Designing an antibody Fv against the phosphocarrier protein HPr

This site on HPr, a phosphocarrier protein from Bacillota, poses a mixed chemical problem. Acidic side chains lie beside nonpolar ones across several strands, loops and part of a helix, and a binder must make up for the water it strips from any polar group it covers. All structures here are predictions, and each effect on binding is computed from the modelled interface rather than measured.

Target sequence: MITTTVTLIFPEGMHARPASELVKLAGKFNSEIRIGQNGKFANAKSILGLMSLGIAGGTPITIECDGQDETEAMEKVSRFLTETA

Starting Fv: VH: QVQLQQSGPELVKPGVSVKISCKASGYTFTSNRIYWVKQRPGQGLEWIGWIFLNNGNTKYNEKFKGKATLTADTSSSTASMQLSSLTSEDSAVYFCARRGFSDSDYWGQGTSVTVSS VL: DIVLTQSPASLAVSLGQRATISCRASESIIYVNYLNLNWYQQKPGQPPKLLIYRISDLASGIPARFSGSGSRTDFTLTINPVEADDVATYYCQQYNDGRYTFGSGTKLEIK

This is the structural model for those sequences.
């Protein structure tokens, strides 16, 4: 399992559109992917889980990837969360 | 609470095999990866390998290939390690472990294996 | 494989003083983009207990007198102040490319 902390780029936070795009991206990987903040985390493949976190834009979030493709998953997910599309 | 319950101690003769079980229980968001660690008396920790409970995928430390075989039963959330062709060098405490969210991990109580000479 | 070498192998420290334990990795050569360097405490007859993860982050329930630092190949666990409950063996541990490696261990004793 690999883990990193990044600052969420989306100014309005993890709302429906970024959450939906993240779920699509995360679904391409076999790894378990989790996003968390302040001891709370959700499955990145679950749109309801992601939106329930209440993560504000510009705040630090933890990403956790665990599986055979964990390195590629981390690279793609962290870029999505930190870089403008 | 998340717990890893290991099978009891083993006293065996050289040349046989043993199987150690590690049952995962409790509610939490945890890794599906169970990893195994060997510790000889008065010595340090050695990683043996890991297995994913959900799909049975494994990876081994090269030192333990041919010695350790990892299996998983997803229906019972149980990982097992078989140690083959036991020698006195296999006498150790064996731990299973599982990561929680980034700031925690969970360890079994350890299983003592004693190979009588 | 990455070898983790700890120094010293044993350390005797007075109560209230600072203990410093070093962990040196044999390689920084290949991109360890998400090097997970952790520190564990182990008391006799017990499993290891996570103290520090990701080089410097405190694990859940660990007091702030434990701290971690370092980069590349050189990492440090600091215990300040040392208390009687800290008598144990300390291991660094890394995860890279699906492989786990433990350090050689450092025994901490009270003078």
């Amino acid at each position: 399992m690999i883990t990193t902390t990044v600052t969420l780029i989306f100014p309005e936070g993890m709302h429906a559109r970024p959450a939906s795009e993240l779920v699509k991206l995360a679904g391409k990987f076999n790894s378990e992917i989790r996003i968390g903040q302040n001891g709370k985390f959700a499955n990145a493949k679950s749109i309801l889980g992601l939106m329930s976190l209440g993560i504000a834009g510009g705040t630090p979030i933890t990403i956790e990837c665990d599986g055979q493709d964990e390195t590629e998953a981390m690279e793609k997910v962290s870029r999505f969360l930190t870089e403008t599309a | 609470q998340v717990q890893l319950q290991q099978s009891g101690p083993e006293l065996v003769k050289p040349g046989v095999s043993v199987k150690i079980s590690c049952k995962a229980s409790g509610y939490t968001f945890t890794s599906n990866r169970i990893y195994w660690v060997k510790q000889r008396p008065g010595q340090g920790l050695e990683w043996i390998g890991w297995i994913f409970l959900n799909n049975g995928n494994t990876k081994y430390n090269e030192k333990f290939k041919g010695k350790a075989t990892l299996t998983a039963d997803t229906s019972s959330s149980t990982a097992s390690m078989q140690l083959s062709s036991l020698t006195s060098e296999d006498s150790a405490v064996y731990f299973c472990a599982r990561r929680g969210f980034s700031d925690s991990d969970y360890w079994g109580q350890g299983t003592s294996v004693t190979v009588s000479s | 494989d990455i070898v983790l070498t700890q120094s010293p192998a044993s350390l005797a420290v007075s109560l209230g003083q600072r203990a410093t334990i070093s962990c040196r990795a044999s390689e920084s050569i290949i991109y360890v983009n998400y090097l997970n360097l952790n520190w564990y405490q182990q008391k006799p007859g017990q499993p290891p207990k996570l103290l520090i993860y990701r080089i410097s982050d405190l694990a859940s329930g660990i007091p702030a007198r434990f701290s971690g630092s370092g980069s590349r190949t050189d990492f440090t666990l600091t215990i300040n102040p040392v208390e009687a409950d800290d008598v144990a063996t300390y291991y660094c541990q890394q995860y890279n490319d699906g492989r786990y490696t433990f350090g050689s261990g450092t025994k901490l004793e009270i003078k």

Binder residues are marked HC (heavy chain) or LC (light chain), and unmarked residues belong to HPr. Numbering runs sequentially along each chain and follows no antibody scheme. The starting Fv is the first lead.

1. The first step combines HC S31Y, HC G100R, HC S102D and LC Y34G, and predicted affinity falls steeply. No reliable pose emerges, so the starting Fv remains the current lead. LC Y34G removes a ring that rests on I2, T4 and M74, while HC S102D puts an acid where serine hydrogen-bonds to T3 and E64. Lost packing and charge repulsion are both plausible causes, but neither is isolated.

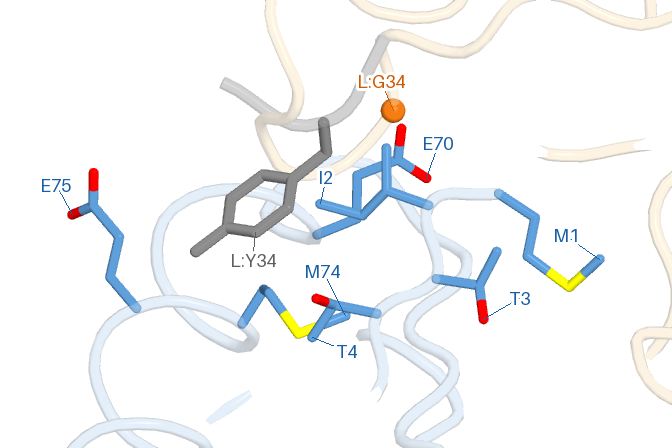
LC Y34G laid onto the earlier pose near I2, T4 and M74, with the old side chain gray, the new one orange and target residues blue. Here and below, any dashes link polar atoms that lie close in one sampled model; a bond that most other predictions lack is treated as absent in the text.

2. LC N33F leaves predicted affinity essentially unchanged. The CDR-L1 asparagine has no consistent partner, whereas phenylalanine lies against M74 and E75 and hydrogen-bonds to T4 through its backbone. LC Y34 meanwhile loses M74, so the gain and loss may cancel. The edit is not kept.

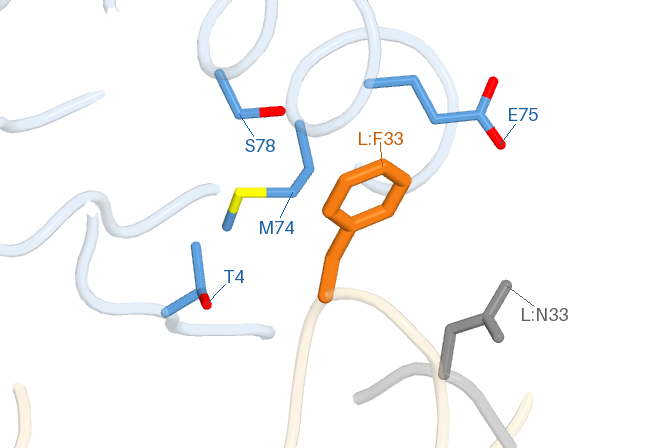
LC N33F near T4, M74 and E75, with the old binder laid onto the new pose.

3. For HC R33K, the predicted effect is positive. Arginine in CDR-H1 forms salt bridges with D66 and E70; lysine pairs only with D66 and also packs against it. HC N32 gains a backbone hydrogen bond to E32, and HC F52 settles against E32 too. The smaller cation may let its neighbours fit more closely. This variant becomes the current lead.

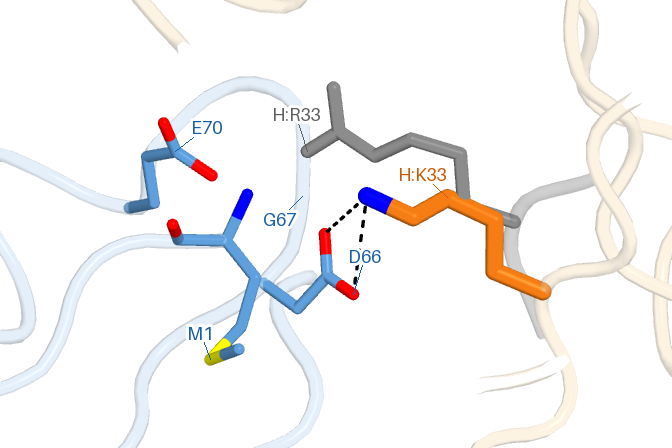
HC R33K beside D66, G67 and E70.

4. With HC S31N, HC F52Y, HC S102G and LC Y31L, predicted affinity rises. The pose shifts, and HC N31 hydrogen-bonds to the N30 backbone where serine engaged E32. In CDR-H2, HC Y52 packs against G67 and Q68 and hydrogen-bonds to their backbone, which a phenylalanine ring cannot do. HC G102 gives up serine's side-chain bond to E64 but retains the backbone one, and LC L31 only grazes T4. Elsewhere, HC N55 and HC N57 gain hydrogen bonds to Q68, and HC T30 replaces HC N32 at E32. No single edit can be credited, and all four are carried forward.

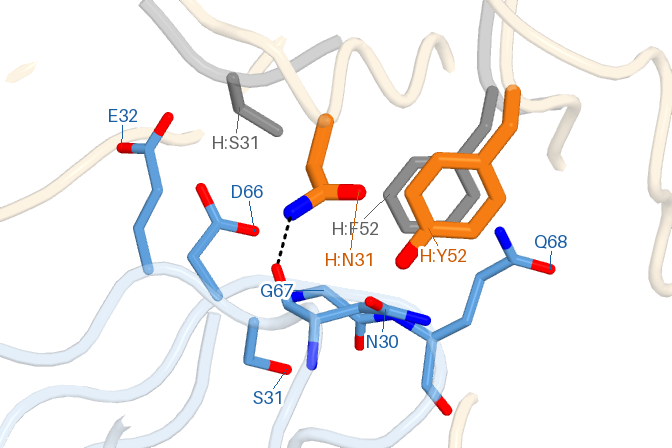
HC F52Y and HC S31N near N30, E32, G67 and Q68, with the old binder laid onto the new pose.

5. HC G102V has a strongly negative predicted effect. Valine preserves this CDR-H3 position's backbone bond to E64 and adds packing against T3 and T62. However, the pose moves: HC T30 loses its hydrogen bond to E32, and HC Y52 no longer rests on G67 and Q68. The branched side chain probably gains local contact at the expense of the wider fit. Glycine stays.

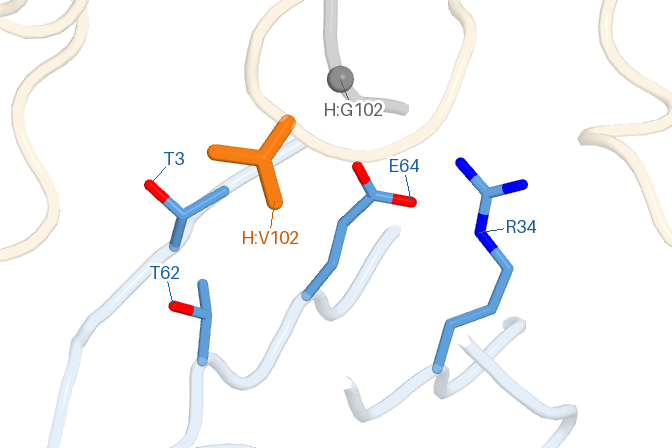
HC G102V among T3, R34, T62 and E64.

6. HC N31I, HC N55G, HC G102F and LC L35W enter together, and predicted affinity falls sharply. The complex cannot be modelled with confidence. The first two edits remove amides that bond to the N30 backbone and to Q68, while the others add bulk near E64 and along T3 to T5. Crowding at HC position 102 would agree with step 5, although any of the edits could contribute. None is kept.

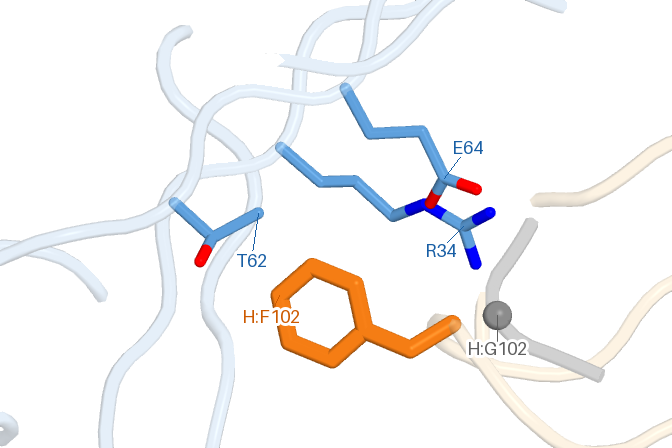
HC G102F beside R34, T62 and E64.

7. With LC R54L, predicted affinity falls far below that of the current lead. The CDR-L2 arginine lies across T3 and T62 and forms a salt bridge with E64, whereas the leucine variant has no dependable pose. Leucine lacks both the reach and the charge, which likely explains the loss. Arginine is retained.

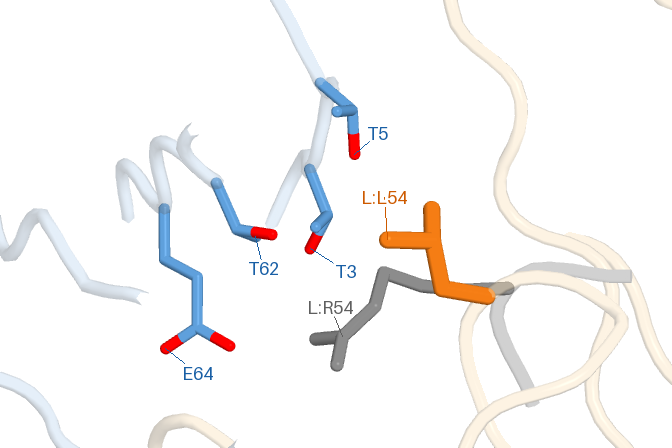
LC R54L near T3, T62 and E64.

8. The predicted effect of HC S104N is positive. Neither serine nor asparagine at this CDR-H3 position makes lasting contact with HPr, so the contacts do not explain the gain. The edit joins the current lead.

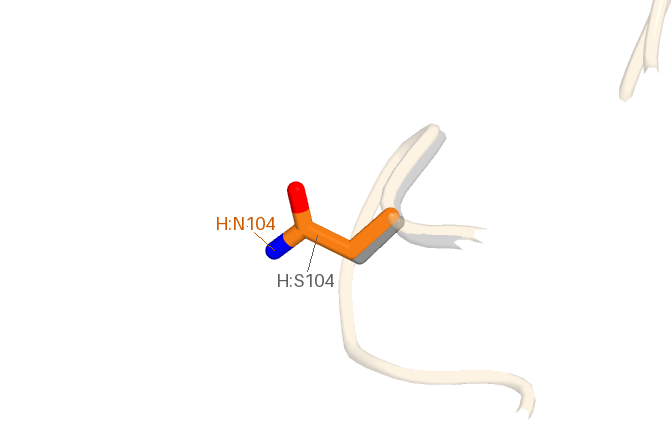
HC S104N, with no target residue close enough to be drawn.

9. After HC F101Y, predicted affinity falls by a large margin. The CDR-H3 phenylalanine nests among M1, E32, I33, R34, E64, C65 and D66, but tyrosine packs only against R34 and F41. Hydrogen bonds from HC T30 to E32 and from HC Y52 to the Q68 backbone also disappear. The niche seems to have no room for the added hydroxyl, and new contacts elsewhere do not compensate. Phenylalanine stays.

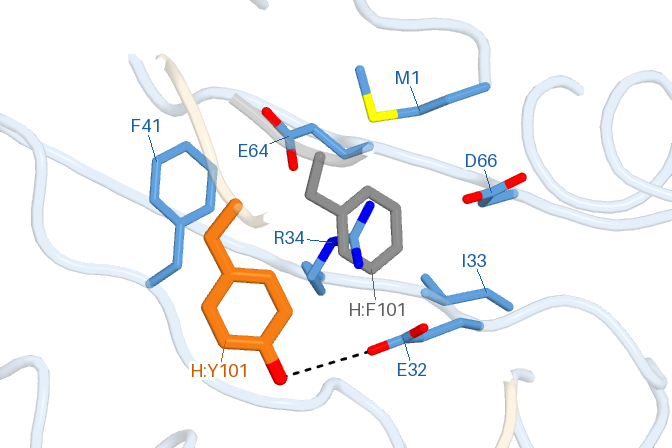
HC F101Y among M1, E32, R34, F41 and E64.

10. For HC R98F, HC G100Q, LC L35N and LC R54K together, the predicted effect is strongly negative. HC F98 loses arginine's salt bridge to D66, and HC Q100 merely brushes the target. LC N35 trades a backbone pairing with T3 for packing there and a hydrogen bond to T5. LC K54 still meets T3 but, despite its charge, does not pair with E64. The lost salt bridges are a likely, though unseparated, cause. The current lead stands.

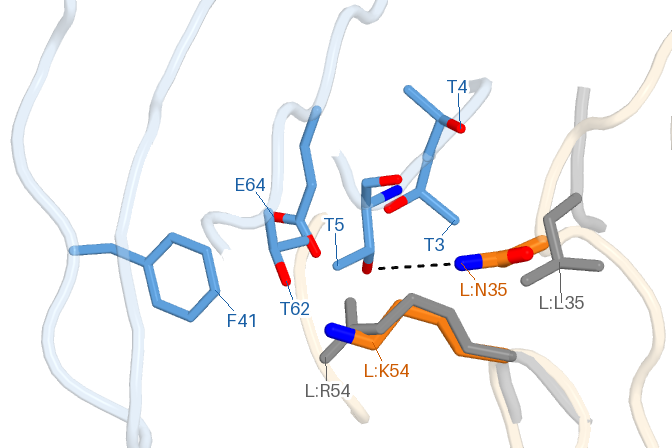
LC R54K and LC L35N near T3, T5, T62 and E64.

11. This step makes HC Y52F, HC F101P, HC G102S and LC N36S, and predicted affinity falls steeply. No trustworthy pose results. Two edits reverse parts of step 4, proline removes the nested HC F101 ring, and LC N36S shortens an amide that reaches the backbone of M1 and T3. Their separate costs are unknown, and all are dropped.

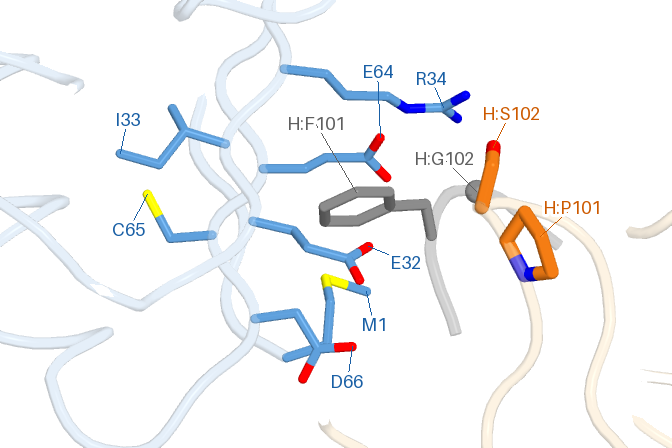
HC F101P and HC G102S laid onto the earlier pose near M1, R34, E64 and D66.

12. HC T30K, HC Y52H, LC N36Y and LC Y95W give a large negative predicted effect. The variant's placement is uncertain. In the current lead, LC Y95 in CDR-L3 covers M1 and I2 and hydrogen-bonds to E70, with LC N36 gripping the same terminus, so larger residues may crowd this region. The HC edits also replace hydrogen-bonding partners of E32, G67 and Q68. The set is discarded.

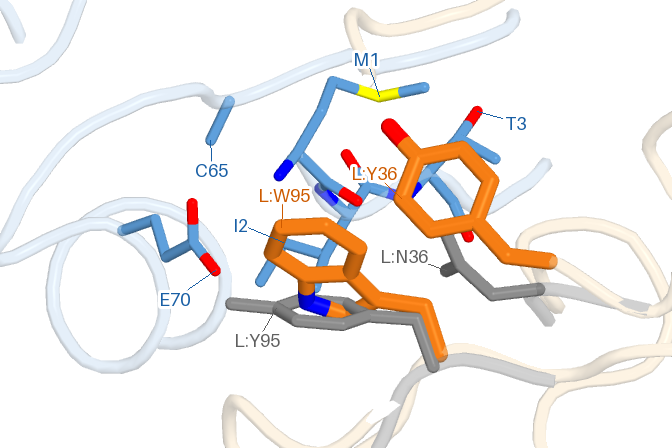
LC Y95W and LC N36Y laid onto the earlier pose near M1, I2, T3 and E70.

13. When HC N31R, HC F101L, LC R54V and LC Y95N are combined, predicted affinity falls heavily. The model finds no convincing arrangement. Both aromatic rings that meet M1 are gone, as is the cation that pairs with E64. Steps 7 and 9 suggest that LC R54 and HC F101 are sensitive, but this step cannot apportion the loss. The current lead is unchanged.

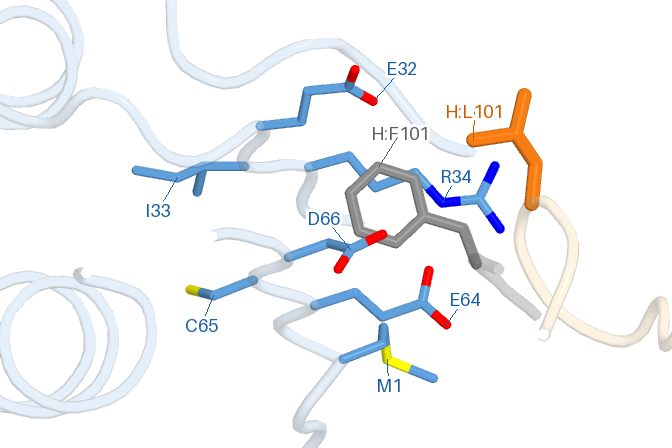
HC F101L laid onto the earlier pose among M1, I33, R34 and E64.

14. LC R54N has a negative predicted effect. Asparagine still touches T3 but loses T62 and the E64 salt bridge, while LC N33 gains a backbone pairing with T5. The decline is milder than with leucine, perhaps because an amide suits these polar surroundings better. Both results point to a role for arginine's length and charge, and it stays.

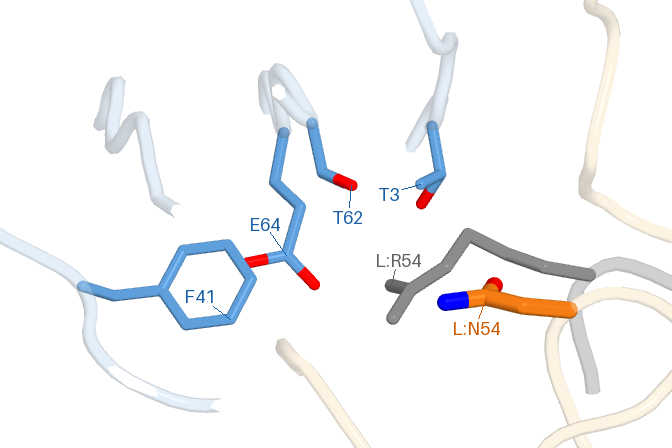
LC R54N beside T3, T62 and E64.

15. With LC N36D, predicted affinity falls sharply. The CDR-L1 asparagine hydrogen-bonds to the backbone of M1 and T3 and packs against I2, whereas aspartate scarcely reaches M1. Although similar in size, a carboxylate cannot donate hydrogen bonds and is costly to bury, which probably accounts for the loss. The edit is not kept.

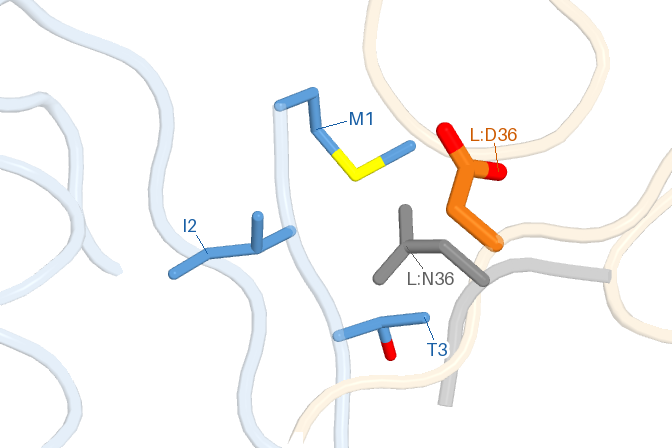
LC N36D beside M1, I2 and T3.

The best design is the lead from step 8, carrying HC S31N, HC R33K, HC F52Y, HC S102G, HC S104N and LC Y31L. Its interface is modelled with confidence, and its predicted affinity is far above that of the starting Fv.

Final Fv: VH: QVQLQQSGPELVKPGVSVKISCKASGYTFTNNKIYWVKQRPGQGLEWIGWIYLNNGNTKYNEKFKGKATLTADTSSSTASMQLSSLTSEDSAVYFCARRGFGDNDYWGQGTSVTVSS VL: DIVLTQSPASLAVSLGQRATISCRASESIILVNYLNLNWYQQKPGQPPKLLIYRISDLASGIPARFSGSGSRTDFTLTINPVEADDVATYYCQQYNDGRYTFGSGTKLEIK

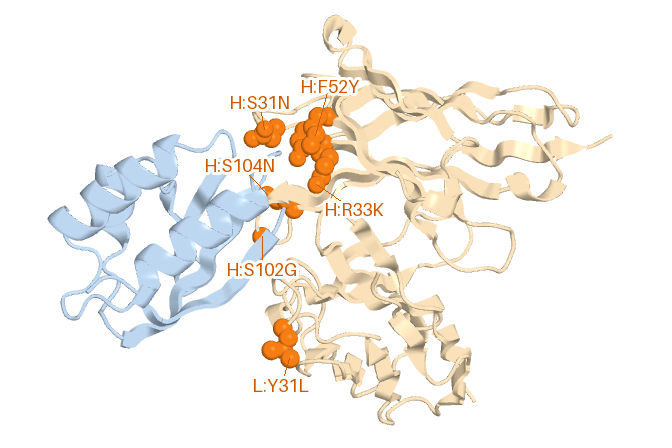
The final complex, with HPr pale blue, the Fv pale orange and side chains that differ from the start as orange spheres.

The predictions favor phenylalanine at HC 101 in the niche bounded by M1, R34 and E64, with a minimal side chain, preferably glycine, at HC 102. They also favor a long, charged arginine at LC 54 for E64 and a neutral amide at LC 36 for the target's N-terminal backbone. Single edits support each of these preferences. Lysine at HC 33 and asparagine at HC 104 are favored individually too, though neither makes a steady contact in the final model.

Contacts and combined edits give less direct support to tyrosine at HC 52 against G67 and Q68, tyrosines at LC 34 and LC 95 around I2, and arginine at HC 98 for D66. The same holds for small polar residues at HC 30, HC 31, HC 55 and HC 57, which meet E32, N30 and Q68. The predictions disfavor bulk at HC 102, a ring hydroxyl at HC 101, an acid at LC 36 and a shorter, uncharged side chain at LC 54.